# Design review: a minibinder against Patella globin

The binder covers a largely helical surface of a globin from Patella, where nonpolar side chains lie among acidic and basic ones. The starting design has 88 residues and meets this surface mainly through its first two helices.

Target sequence: MTTICNMGCGSSQNGTTGSETMLTKQDEELIRTSWAEFKNGDVVMDGLHMYYRFFETNPEAKEFFGFAKEGEVNAENNKFRAHVKNVFDIVGGAVDGMDNITEVKEICYDLGVRHKAYGVPSKYFKVVGNSLIYALDRKLHLDSNTKKAWVRLYSIIESEAKRGMAAA

Starting binder sequence: MSLAEVYEEYIESLKRKLKNGRLSSKLLRLYYYAVADQLDELANASEDKISEEEKEKLLKELKELKKVVDRRYERFLRRRRRRRRRRR

Backbone model:
């Protein structure tokens, strides 16, 4: 089995160069508002584009996902849809938990420890986060401030996950 | 740390948080989804990462943990729905 869940991993490739590791109240509001808008649509169908983007840019990563090894990665693949649903449910949980970021960080650290034990390369945390933001932006056409807010959230997640990997 | 040890520590840590009542409702929602994900991950872990014997043991423990998390999250949802109805 090589199915690995990539919960809420992010990268600060766009707009943030490591100068901020915390979310402002404005960041939190922009994230909550855009997330609420995303949920008004078909979250699973819109969310599939996260993985279309991810595998387009990193086709070798398919070996880490059971749904990608046993069938085509498309909307008709029940395991793929189930995986996407789970990922986006976890994203929603992280959004709900933003005002207690210390506890969210602990979950991200533990995620990193597990990825190390599964042998998943750390570089995929960045790619997954970029792909998540791509999917949100594709649907919502995020303004610059909202996109930066999501990037900041994922930079926190990525930093903690990598810290967990290094400690393992 | 082996995969088995990683899951053992995860289970023990979450048990402590649940016992001590230290999960906010917002983090409880996160764990509600995360534990389901951990179950799926572990169920599909290959033999070269974890023995079948250890996997079965940890799956049983994680399933029991999921029941506790599910029950507490569902209680939260019922309280939230009652408060919304009273405000109408």
């Amino acid at each position: 089995m090589t199915t690995i869940c990539n919960m809420g991993c992010g990268s600060s490739q766009n707009g943030t160069t490591g100068s901020e590791t915390m979310l402002t109240k404005q960041d939190e509001e922009l994230i909550r508002t855009s997330w609420a808008e995303f949920k008004n649509g078909d979250v699973v169908m819109d969310g599939l584009h996260m993985y279309y983007r991810f595998f387009e840019t990193n086709p070798e990563a398919k070996e880490f996902f059971g749904f990608a090894k046993e069938g085509e990665v498309n909307a008709e693949n029940n395991k793929f849809r189930a995986h996407v649903k789970n990922v986006f449910d976890i994203v929603g949980g992280a959004v709900d938990g933003m005002d207690n970021i210390t506890e969210v960080k602990e979950i991200c650290y533990d995620l990193g420890v597990r990825h190390k034990a599964y042998g998943v390369p750390s570089k995929y945390f960045k790619v997954v986060g970029n792909s998540l933001i791509y999917a949100l932006d594709r649907k919502l056409h995020l303004d610059s401030n909202t996109k930066k807010a999501w990037v900041r959230l994922y930079s926190i997640i990525e930093s903690e996950a990598k810290r967990g990997m290094a400690a393992a | 740390m082996s995969l088995a040890e990683v899951y053992e520590e995860y289970i023990e840590s979450l048990k402590r948080k649940l016992k001590n009542g230290r999960l906010s409702s917002k983090l409880l929602r996160l764990y509600y989804y995360a534990v389901a994900d951990q179950l799926d991950e572990l169920a599909n872990a290959s033999e070269d990462k974890i023995s079948e014997e250890e996997k079965e043991k940890l799956l049983k423990e994680l399933k029991e943990l999921k029941k506790v998390v599910d029950r507490r999250y569902e209680r939260f949802l019922r309280r939230r729905r009652r408060r919304r109805r009273r405000r109408r």

All structures and binding outcomes here are predictions from a modeled interface, not measurements. Each trial mutates the baseline, meaning the best binder so far, and is judged against it.

## 1. Leu30Arg

Leu30Arg, modeled against the target, gives a large loss in affinity. On helix 2 of the binder, Leu30 rests against the target's Ile90, Gly93 and Ile107. With arginine there, the binder cannot be placed reliably, so its new contacts are unknown. The likely cause is the cost of burying a charge in a nonpolar patch. Leu30 stays.

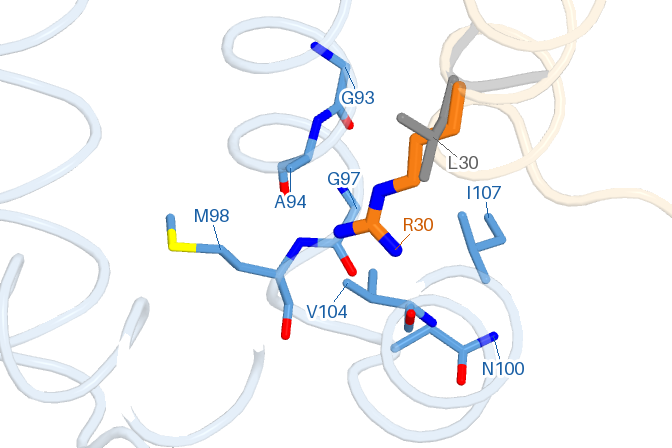
Leu30Arg laid onto the earlier design's pose, with the old side chain gray, the new one orange, and target residues including Gly93, Ala94 and Ile107 blue. Each close-up shows one of several predicted models, with close polar atoms joined by dashes; the text goes by what most predictions agree on, which may be fewer bonds.

## 2. Glu41Met

The Glu41Met variant looks, in prediction, like neither a better nor a worse binder than the baseline. Methionine at this helix 2 position gives up glutamate's salt bridge to target Arg114 but keeps the packing and backbone hydrogen bond with target Tyr118. New contacts elsewhere, including a salt bridge from binder Lys17 to target Glu103, may offset the loss. The mutation is not kept.

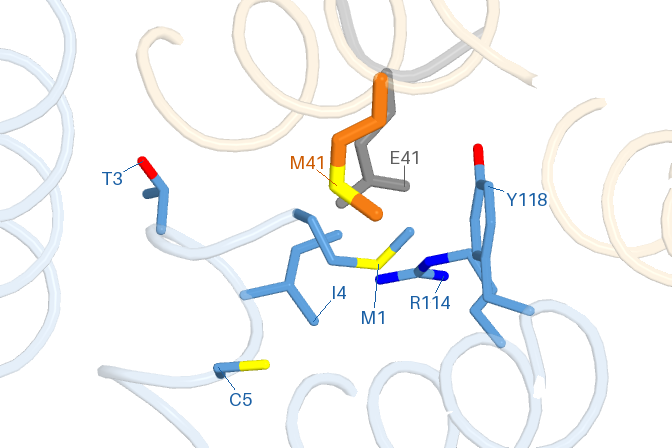
Glu41Met, with target residues including Arg114 and Tyr118.

## 3. Asp40Asn

The Asp40Asn variant shows essentially unchanged predicted binding. Asp40, on helix 2, has no lasting contact with the target, whereas asparagine hydrogen-bonds to target Thr2. A bond so near the end of the target chain may be worth little more than one to water. The baseline stands.

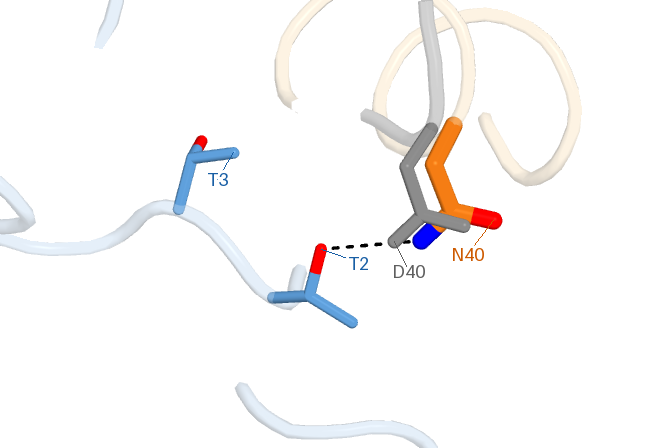
Asp40Asn, with target Thr2 and Thr3.

## 4. Tyr33Phe

Tyr33Phe yields a binder expected to grip the target about as firmly as the baseline does. Either ring, projecting from helix 2, lies against the target's Asp89 and Ile90, which suggests that the hydroxyl adds little. Tyr33 is retained.

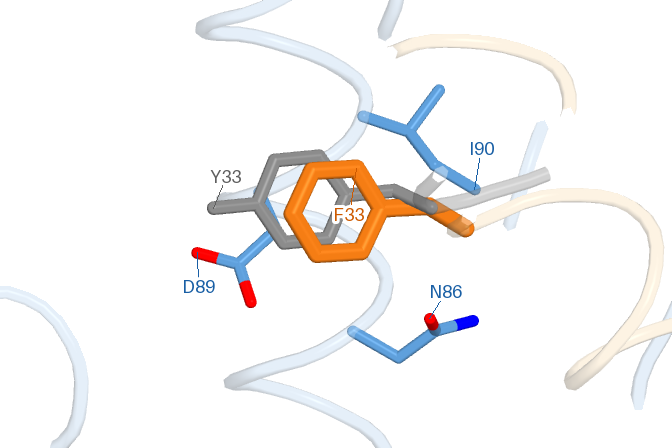
Tyr33Phe, with target Asn86, Asp89 and Ile90.

## 5. Asn44Met

It would seem that Asn44Met leaves predicted affinity where it was. Asn44, at the end of helix 2, only grazes target Met1. The longer methionine reaches target Gly66, but binder Glu41 stops packing against target Tyr118, and the two changes may cancel. The mutation is set aside.

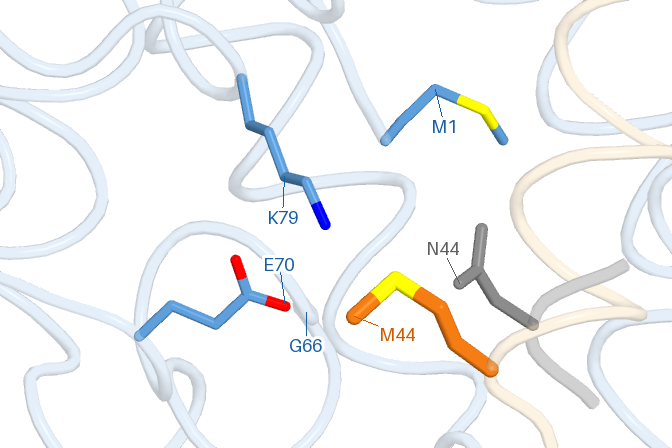
Asn44Met, with target Met1, Gly66, Glu70 and Lys79.

## 6. Tyr31Trp

The computed effect of Tyr31Trp on binding is neutral. Tyr31, on helix 2, leans on target Ile107. Tryptophan preserves that contact and adds a hydrogen bond to target Glu103, while binder Lys26 loses its packing against target Asp96. The larger ring appears to fit without net benefit, so the starting design remains the baseline.

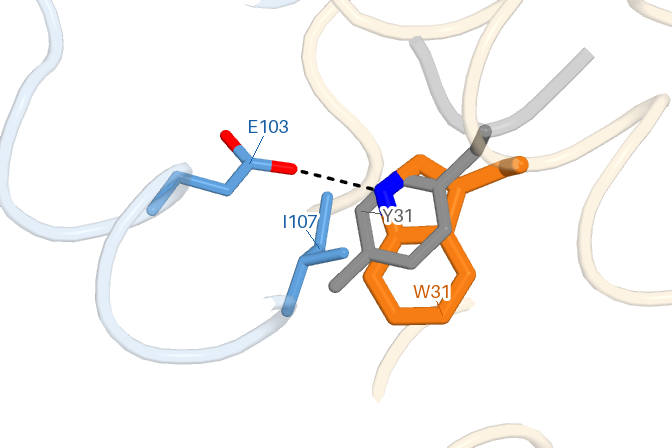
Tyr31Trp, with target Glu103 and Ile107.

## 7. Asp37Tyr

Asp37Tyr, modeled against the target, gives a gain in affinity. Asp37, on helix 2, touches the target's Cys5 and Asn86 and hydrogen-bonds to the latter. Tyrosine trades this for packing across the target's His83, Asn86 and Ile90, plausibly covering nonpolar surface that a short carboxylate cannot. Contacts shift elsewhere too: binder Lys17 and Tyr31 make polar contacts with target Glu103, and binder Leu30 leaves target Ile90. This variant becomes the baseline.

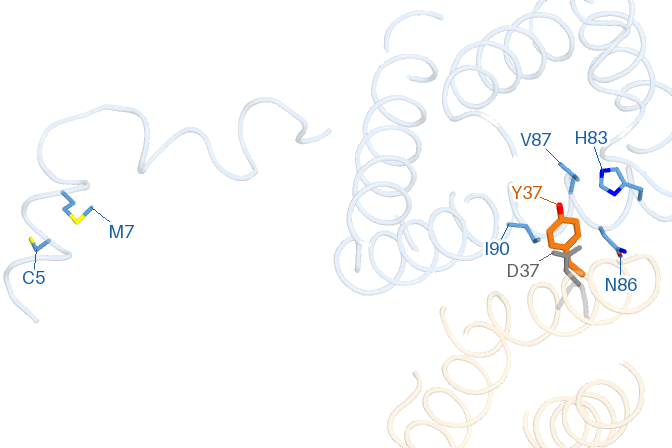
Asp37Tyr, with target residues including Cys5, His83, Asn86 and Ile90.

## 8. Glu41Gln

The Glu41Gln variant looks like a worse binder than the baseline in the model. Glutamine keeps the backbone hydrogen bond to target Tyr118 but loses the salt bridge to target Arg114 and the packing against both residues. Binder Lys49 also loses its hydrogen bond to the Tyr118 backbone. Methionine gave up the same salt bridge harmlessly in trial 2, so the cost probably reflects the combined losses more than charge alone. Glu41 stays.

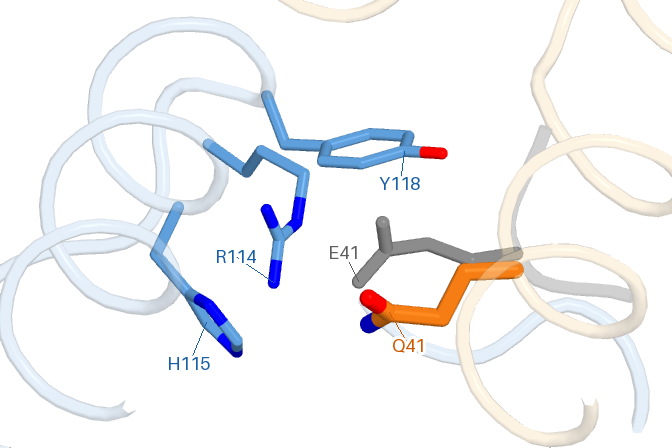
Glu41Gln, with target Arg114, His115 and Tyr118.

## 9. Asp70Lys

The Asp70Lys variant shows improved predicted binding. Position 70 lies on helix 3, where neither side chain makes steady contact with the target. Elsewhere, binder Asp40 gains a hydrogen bond to target His83, and binder Asn44 settles against target Gly66. The charge reversal may act indirectly, but contacts at the mutated site do not explain the gain. Lys70 is carried forward.

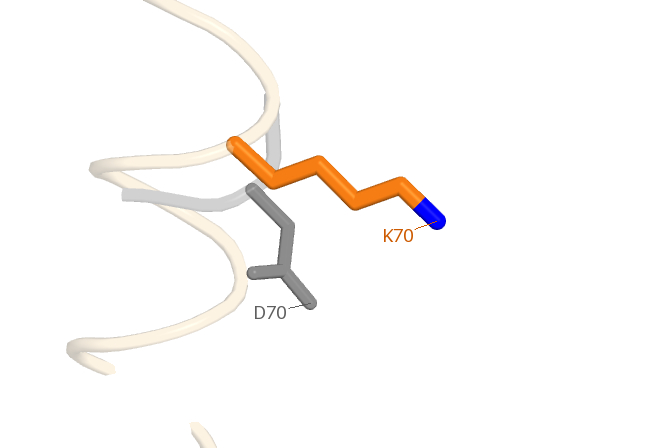
Asp70Lys, with no target residue near enough to be drawn.

## 10. Gln38Asp

Gln38Asp yields a binder expected to grip the target more firmly than the baseline does. Gln38, on helix 2, already lies against target Arg114, and aspartate adds a salt bridge to that contact. Binder Glu41 lets go of the same arginine, suggesting that position 38 is the better place for its acidic partner. Added packing may also help: binder Val6, Tyr10 and Leu30 meet target Ala117, Arg114 and Ile90, respectively. Asp38 joins the baseline.

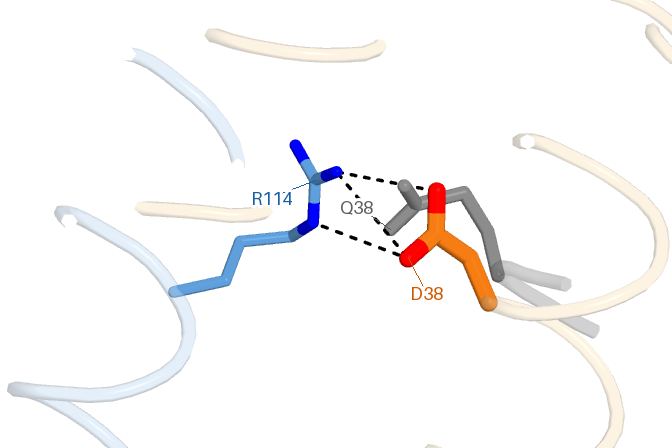
Gln38Asp, with target Arg114.

## 11. Leu23Asn + Ser24Gln + Ala36Glu + Leu42Met

It would seem that Leu23Asn + Ser24Gln + Ala36Glu + Leu42Met leaves predicted affinity lower. In the binder loop before helix 2, position 23 loses a faint contact with target Glu103, and position 24 gains one with target Asn100. On helix 2, position 36 still only brushes target Asn86, and position 42 keeps its backbone hydrogen bond to target Tyr118.

Elsewhere, binder Tyr10 gains contact with target Asp110, but binder Asp38 loses its packing against target Arg114 and binder Asp40 its hydrogen bond to target Asn86. These losses may matter, though no single mutation can be blamed. All four are dropped.

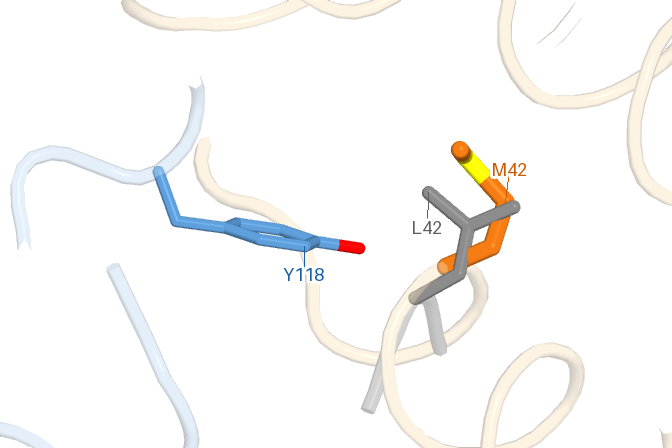
Leu42Met, with target Tyr118.

## 12. Glu41Gln

The computed effect of Glu41Gln on binding is neutral on this baseline. Glutamine loses the backbone hydrogen bond to target Tyr118 but, unlike in trial 8, stays packed against that residue. With binder Asp38 now pairing with target Arg114, Glu41 also has no salt bridge to lose. Together these differences probably explain why the same mutation now costs nothing. It is not adopted here.

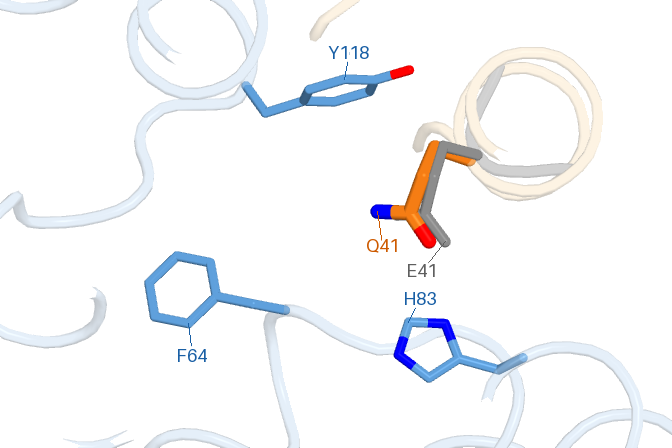
Glu41Gln, with target Phe64, His83 and Tyr118.

## 13. Lys49Leu

Lys49Leu, modeled against the target, gives no appreciable change in affinity. Lys49, in the loop after helix 2, skims the target's Ala117, Tyr118 and Gly119. Leucine sits more closely against Tyr118, a reasonable match of nonpolar side chain and aromatic ring, but apparently too small an addition to matter alone. The baseline is unchanged.

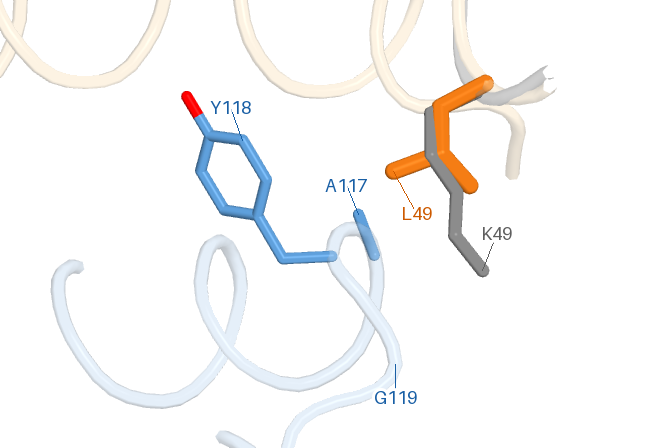
Lys49Leu, with target Ala117, Tyr118 and Gly119.

## 14. Tyr33Leu + Ala34Val + Glu41Gln + Lys49Leu

The Tyr33Leu + Ala34Val + Glu41Gln + Lys49Leu variant looks, in prediction, like a better binder than the baseline. On helix 2, Leu33 keeps tyrosine's contacts with the target's Asp89 and Ile90. Where Ala34 scarcely reaches target Ile90, the branched Val34 presses against both it and target Ile107. Binder Gln41 and Leu49 both rest on target Tyr118, though position 41 loses its backbone hydrogen bond. Binder Leu30 also loses contact with target Ile90, and binder Tyr37 with target Asn86 and Val87.

Fuller packing by valine is a plausible explanation, since Glu41Gln and Lys49Leu are each neutral alone on this baseline. However, neither Ala34Val nor Tyr33Leu is tested separately, so the gain belongs to the set. All four are carried forward.

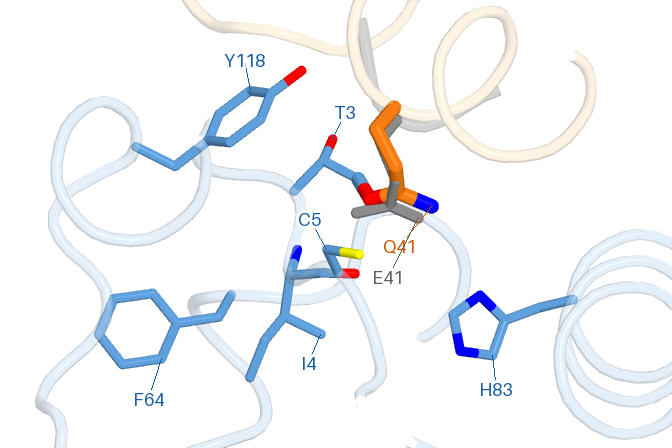
Glu41Gln within the combined variant, with target residues including Phe64, His83 and Tyr118.

## 15. Tyr31Gln

The Tyr31Gln variant shows essentially unchanged predicted binding. In this baseline, Tyr31 hydrogen-bonds to target Glu103 and lies against both it and target Ile107, whereas glutamine only grazes Ile107. Other binder residues may compensate: Lys17 forms a salt bridge with target Asp110, Ser24 hydrogen-bonds to target Glu103, and Leu30 regains target Ile90. Tyr31 stays.

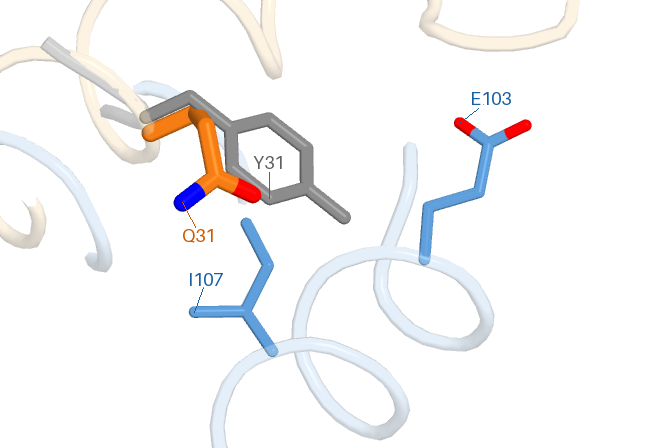
Tyr31Gln, with target Glu103 and Ile107.

## The resulting design

The best design comes from trial 14 and carries Tyr33Leu + Ala34Val + Asp37Tyr + Gln38Asp + Glu41Gln + Lys49Leu + Asp70Lys. It is predicted to bind far better than the start, and its interface is modeled with confidence.

Final binder sequence: MSLAEVYEEYIESLKRKLKNGRLSSKLLRLYYLVVAYDLDQLANASEDLISEEEKEKLLKELKELKKVVKRRYERFLRRRRRRRRRRR

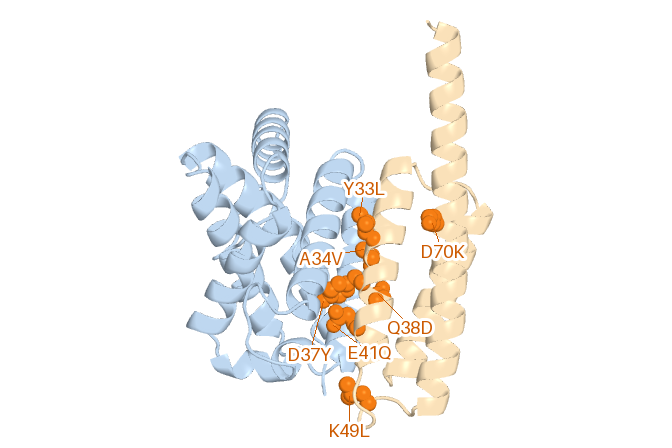
The whole final complex, with the target pale blue, the binder pale orange, and side chains that differ from the start as orange spheres.

## What this target wants from a binder

The predictions favor nonpolar coverage of the target's Ile90, Gly93, Ala94 and Ile107 by binder helix 2. That means leucine at 30, tyrosine in preference to aspartate at 37, and aliphatic side chains at 33 and 34, though this last pair is supported only as part of a combination.

They also favor an acidic partner for target Arg114 at binder position 38. With that in place, position 41 can be uncharged and still pack against target Tyr118. Binder Leu3, Val6, Tyr7 and Tyr10 cover this same end of the site, while binder Lys17, Lys26 and Arg29 form salt bridges with the target's acidic residues from Asp96 to Glu106. These positions are never mutated, so their value is inferred from contacts alone.

Binder positions 31, 40, 44 and 49 tolerate the single mutations tried, and an added contact there does not by itself raise predicted affinity. Lysine is favored at 70 for reasons that remain unclear. The predictions argue against arginine at 30, against the combination in trial 11, and against stripping position 41 of both its salt bridge and its packing while no other binder acid pairs with target Arg114.